The starting design is an 80-residue minibinder that lays its first helix along a helical stretch of a co-chaperone DjlA N-terminal domain-containing protein from Cyanophyceae. All structures, gains, losses and neutral effects described here are computed, not measured.

Target: MLELAAKFTLEKKMSTETSFEMTGYAKRKYNVTAPINVDVARNYLRAVVAIASADGELAQEEIDWFMEEQQQMGTPSDLLEENVIKFDGKNADIEQLLSAIHYDFSINVGHSMLYQAIKMSRADGVYHEKEKAAVDRAAEILGIERKVVVSLESLAEIEESADRLRLAIFETDVE

Starting design: SRRKIMEALLELAEVLRVSYDDLLTRAVKEAREKRREEGDDDDDDVELDSSTLRALSAYSRMREAALQAYNALVAEEAAQ

Modelled complex:
């Protein structure tokens, strides 16, 4: 009885300590409806960073976009420090990172990963051929169809254009 | 300003036109490749899946909305 009770308490405590809840932002934008396992989140963060840094060091704009997006989704700050700020993505084994990802979420994690890598890569205003090639290689590893990649790239560009329109509407005309 | 809004609307409309064309081109190419793997050489009758058709429709509707907004601003300017 005591041994079973202690084991149950330990398993419950470990489960609680190894996962975290995401925000309403994550539910609305990514359809994330369940708690996220810390190890899955670690691998996800490292994979996105590795794809985005395939052509070299990340620009500050790319880091800022990804950190802000993850913070809005509810990703814990210690995970972001360890796996975005301190992680050397340009020397990472992308194939190993992508193969370690478990797809038991309510969303297509691969689609989300490519979307975020594309948005990061575009954060400084330019989407270079080397970054596009890295996205294409990641899609091949993940088994994602080319038309889906095209749609994600188009989505990023449409969002950026809509952002510019919104800013134009919000600007004060000081002439 | 009005000018910046008009420029942003035209930019958005152009992005949507390119997005439509890119998706259509890729989806048709993939559908034809799939038909050939099944032994059918009739390129004229490829079918696109429903998710592709929905995306194409969305791009078209958004482009139409952007152009309607742009044209309204042009009409306002001409009336002055």

Binder residues I5, A8, L9, L12, V15 and L16 cover the target from E157 to I169, and Y59 of helix 2 rests on target I158. Binder K4 and E11 form salt bridges with target E171 and R164, respectively, and S19 hydrogen-bonds to target S154. Farther along, binder R26, E30 and D49 face target E145 to K147. Each mutant is built on the best design so far, the incumbent, and its edits are kept only if it improves on that design.

E30→A seems, in the prediction, to diminish affinity sharply. The helix 1 glutamate lies against target K147 and hydrogen-bonds to its backbone, despite the nearby negative charge of target E145. With alanine, the binder cannot be placed reliably, so the loss cannot be traced to a particular contact.

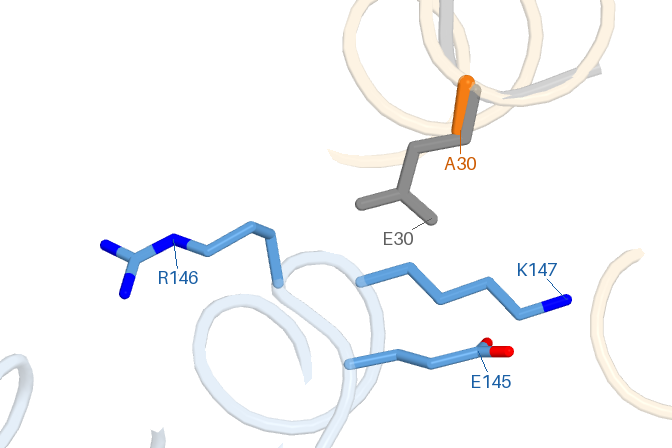
E30→A beside target E145, R146 and K147, with the old side chain gray, the new one orange and target residues blue. Throughout, dashed lines are the polar contacts of just the one model drawn; some don't hold up in repeat predictions, and the text doesn't count them.

When A27→I is introduced into the incumbent, predicted binding is essentially unchanged. Alanine in helix 1 only grazes target K147, whereas isoleucine packs against it. Binder E30 meanwhile loses its contacts with that lysine and its proximity to target E145. These changes may cancel, or the E30 contacts may matter little in themselves.

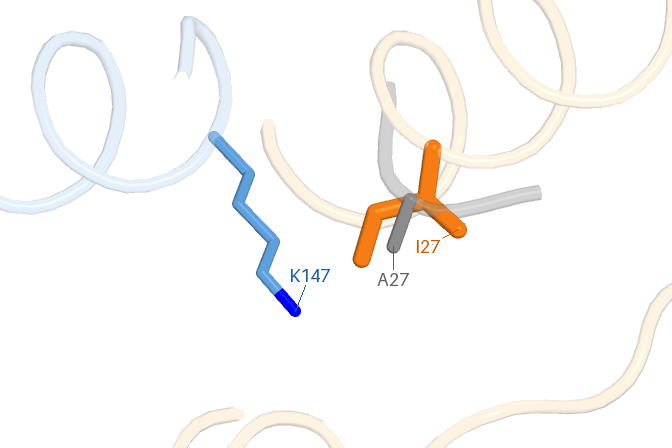
A27→I beside target K147.

Modelled engagement of the target by the L9→I mutant stays about the same. Both isomers rest on target L165 from helix 1, suggesting that either hydrophobic shape serves. A new hydrogen bond from binder T52 to target K147 brings no evident benefit.

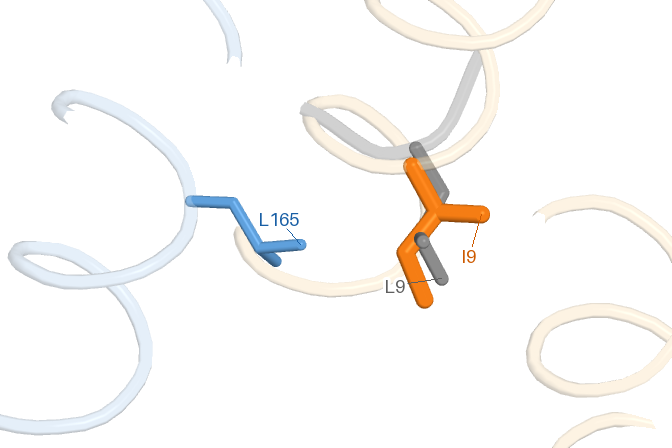
L9→I beside target L165.

For the L23→A mutant, the computed result is a loss of binding relative to the incumbent. This helix 1 leucine lightly brushes target K147, V150 and S151, while alanine makes no lasting contact. Binder R26 also loses its packing on target K147, and E30 its hydrogen bond there, so the leucine may help position its neighbours.

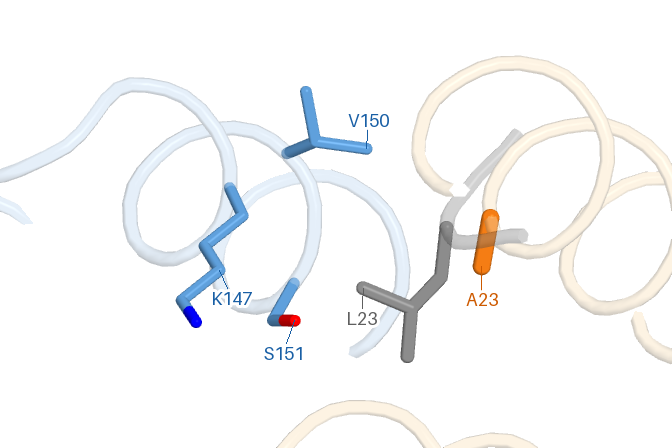
L23→A beside target K147, V150 and S151.

S1→R + S19→R is predicted to diminish affinity greatly. In the incumbent, the terminal S1 skims target A168 and D173, and S19 in helix 1 hydrogen-bonds to target S154. The mutant has no dependable binding arrangement. Arginine may be too bulky for position 19, but the two edits are not separated.

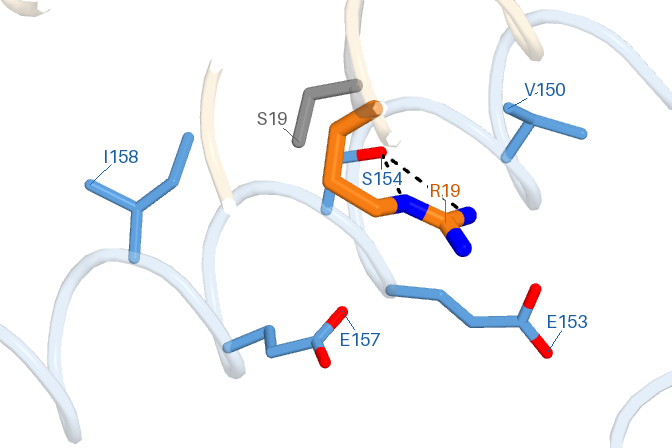
S19→R beside target V150, E153, S154, E157 and I158.

When L16→K + L23→F is introduced, modelled binding is much weakened. Both sites lie in helix 1, L16 against target I158 and L23 near target V150, and the mutant's placement is uncertain. A charge facing hydrophobic I158 is plausibly costly, though the rigid ring at position 23 could also crowd the interface.

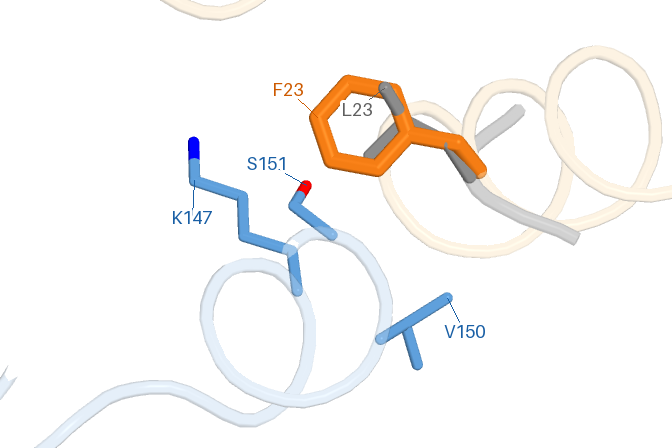
L23→F beside target K147, V150 and S151.

Predicted engagement by the K4→A mutant persists nearly unchanged. The salt bridge from the start of helix 1 to target E171 disappears, leaving only a glancing contact with target A168. That ion pair appears to add little, as is common where water competes for the charges.

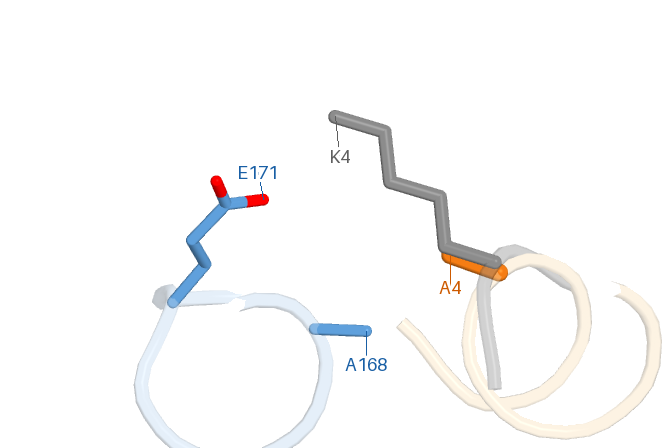
K4→A beside target A168 and E171.

For E30→R + D49→K, the computed result is a large loss of binding. Both original acids meet target K147, E30 from helix 1 and D49 through a salt bridge from the loop. Reversing their charges leaves no trustworthy model of the complex. Repulsion from target R146 and K147 is a likely cause, although neither edit can be blamed alone.

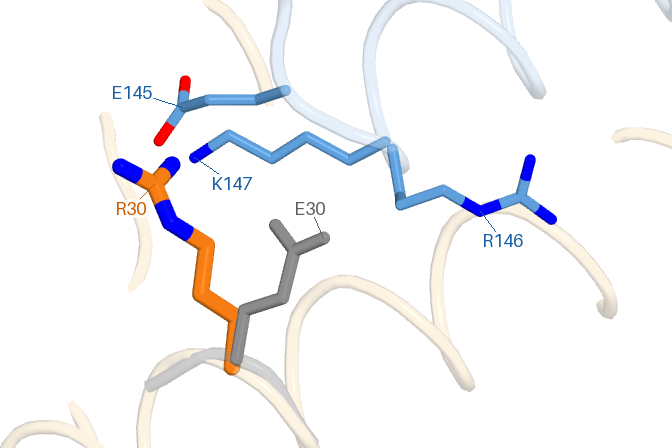
E30→R, laid onto the incumbent's pose, beside target E145, R146 and K147.

R26→Q seems to enhance predicted affinity greatly. The helix 1 arginine packs against target R146 and K147 but brings its positive charge close to R146. Glutamine keeps that packing and also reaches target V150, while binder L12 gains a backbone hydrogen bond to target S161. A neutral amide probably relieves repulsion while fitting this surface better. This mutant becomes the incumbent.

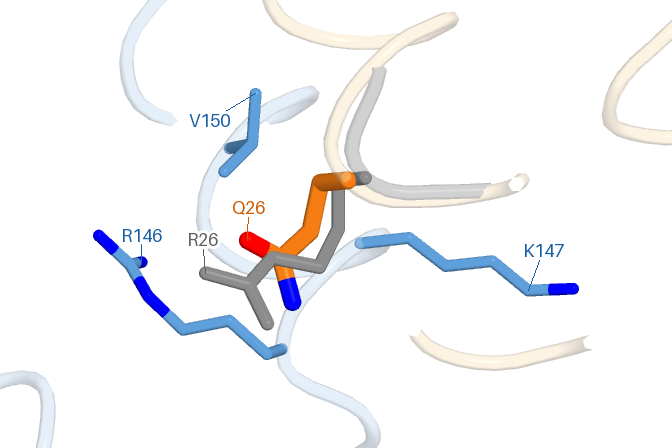
R26→Q beside target R146, K147 and V150.

When A8→G + L12→K is introduced into the new incumbent, computed binding is severely weakened. Before the edits, A8 sits on target L165 and L12 on target S161; afterwards, no convincing docking emerges. Glycine may loosen helix 1 and lysine may bury a charge, but their contributions are unresolved.

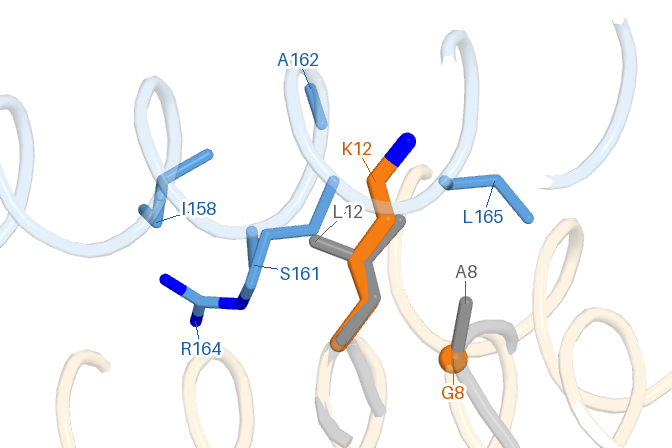
A8→G + L12→K beside target I158, S161, A162, R164 and L165.

Modelled engagement by the E37→A mutant holds roughly steady. Neither side chain at this distant part of helix 1 keeps contact with the target, which is consistent with a neutral result.

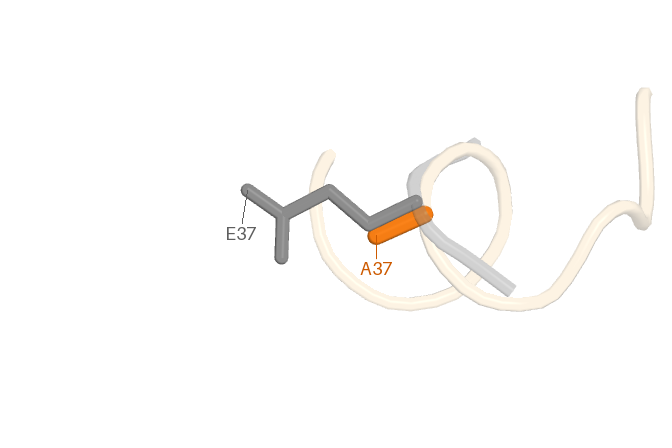
E37→A, with no target residue close enough to be drawn.

For I5→F, the predicted result is a large loss of binding. Isoleucine, early in helix 1, nestles against target A168 and I169. Phenylalanine instead meets target L165 and I169, and the salt bridge from binder K4 to target E171 breaks. Since K4→A gives up that bridge without evident cost, a poor fit of the ring is the likelier explanation.

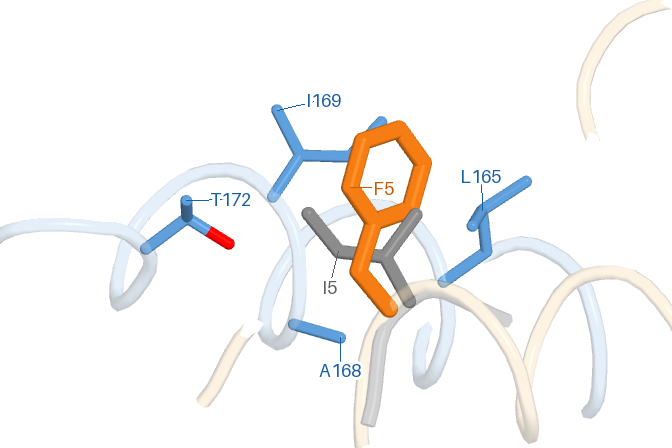
I5→F beside target L165, A168, I169 and T172.

R2→I + Q26→E is expected to diminish affinity substantially. Binder position 2 merely trades a faint contact with target D173 for one with T172. Glutamate at 26 retains target K147 and V150 but loses R146; elsewhere, binder L23 settles on target K147 and K4 loses its salt bridge. An acid might seem suited to this basic patch, and these shifts neither fully explain the loss nor assign it to one edit.

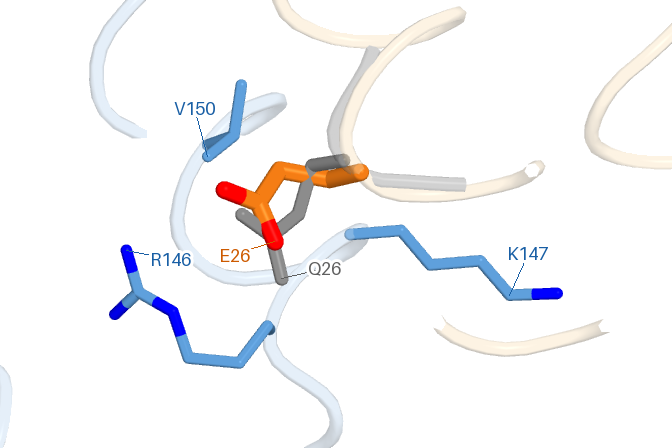
Q26→E beside target R146, K147 and V150.

When L23→S is introduced, predicted binding is weakened. Of leucine's light contacts with target K147, V150 and S151, serine retains only that with V150. Together with the alanine result, this suggests that hydrophobic bulk matters here more than the sparse contacts imply.

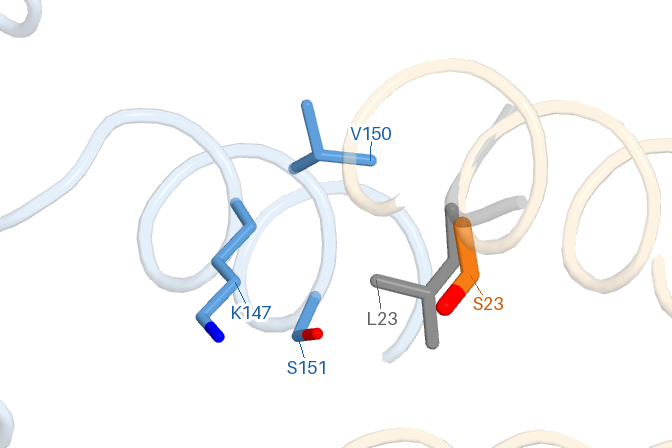
L23→S beside target K147, V150 and S151.

Computed engagement by the S1→K + A8→V mutant wanes. Binder position 1 stays marginal, now brushing target T172. Valine adds target R164 to alanine's contact with L165, but binder L12 loses its backbone hydrogen bond to target S161. The β-branched side chain may disturb the seating of the helix, although it is not tested alone.

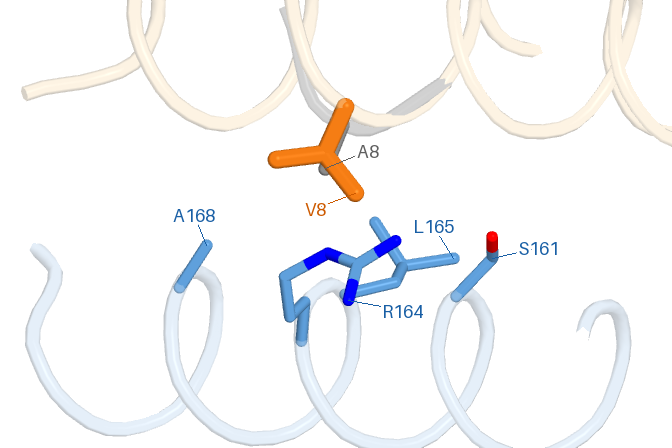
A8→V beside target S161, R164, L165 and A168.

For A8→Q + R54→S, the predicted result is a gain in binding over the incumbent. Glutamine extends the contact from target L165 to R164 with the L12 hydrogen bond intact, and binder K4 now leans on target A168. Position 54 in helix 2 makes no sustained target contact with either residue. The flexible, helix-compatible glutamine is a plausible contributor, but an indirect effect of the serine cannot be excluded. Both edits are kept.

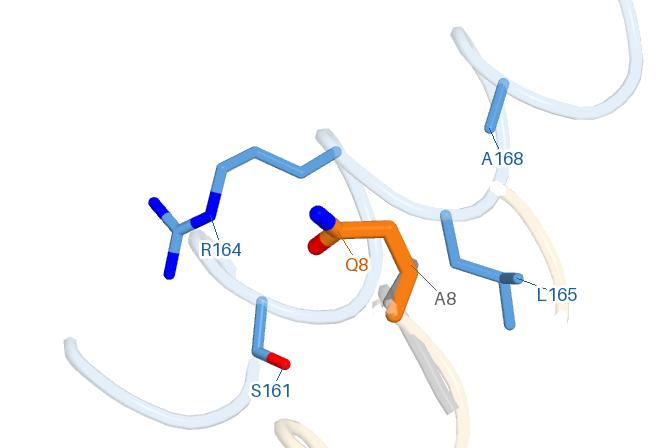
A8→Q beside target S161, R164, L165 and A168.

The best design overall thus carries A8→Q + R26→Q + R54→S. Its interface is modelled with confidence, and it is predicted to bind far better than the starting design.

Final design: SRRKIMEQLLELAEVLRVSYDDLLTQAVKEAREKRREEGDDDDDDVELDSSTLSALSAYSRMREAALQAYNALVAEEAAQ

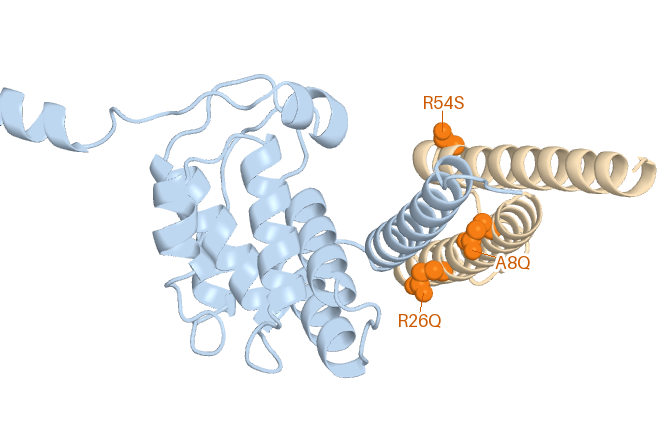
The final complex, with the target pale blue, the binder pale orange and the side chains changed by A8→Q + R26→Q + R54→S as orange spheres.

The predictions favor a binder helix with an aliphatic face: I5 on target A168 and I169, leucine or isoleucine at 9 on target L165, L12 at target S161, and V15 and L16 joining Y59 on target I158. Binder S19 and E11 remain as polar partners for target S154 and R164. At the basic patch of target R146 and K147, the clearest preference is for neutral glutamine at binder position 26, with L23, E30 and D49 retained nearby. Glutamine at 8 is favored in combination with serine at 54, while the K4 and E37 side chains appear dispensable. The predictions argue against phenylalanine at 5, small residues at 23 and alanine at 30. On the less certain evidence of paired edits, they also discourage positive charge at 12, 16, 19, 30 and 49, glycine or valine at 8, phenylalanine at 23 and glutamate at 26.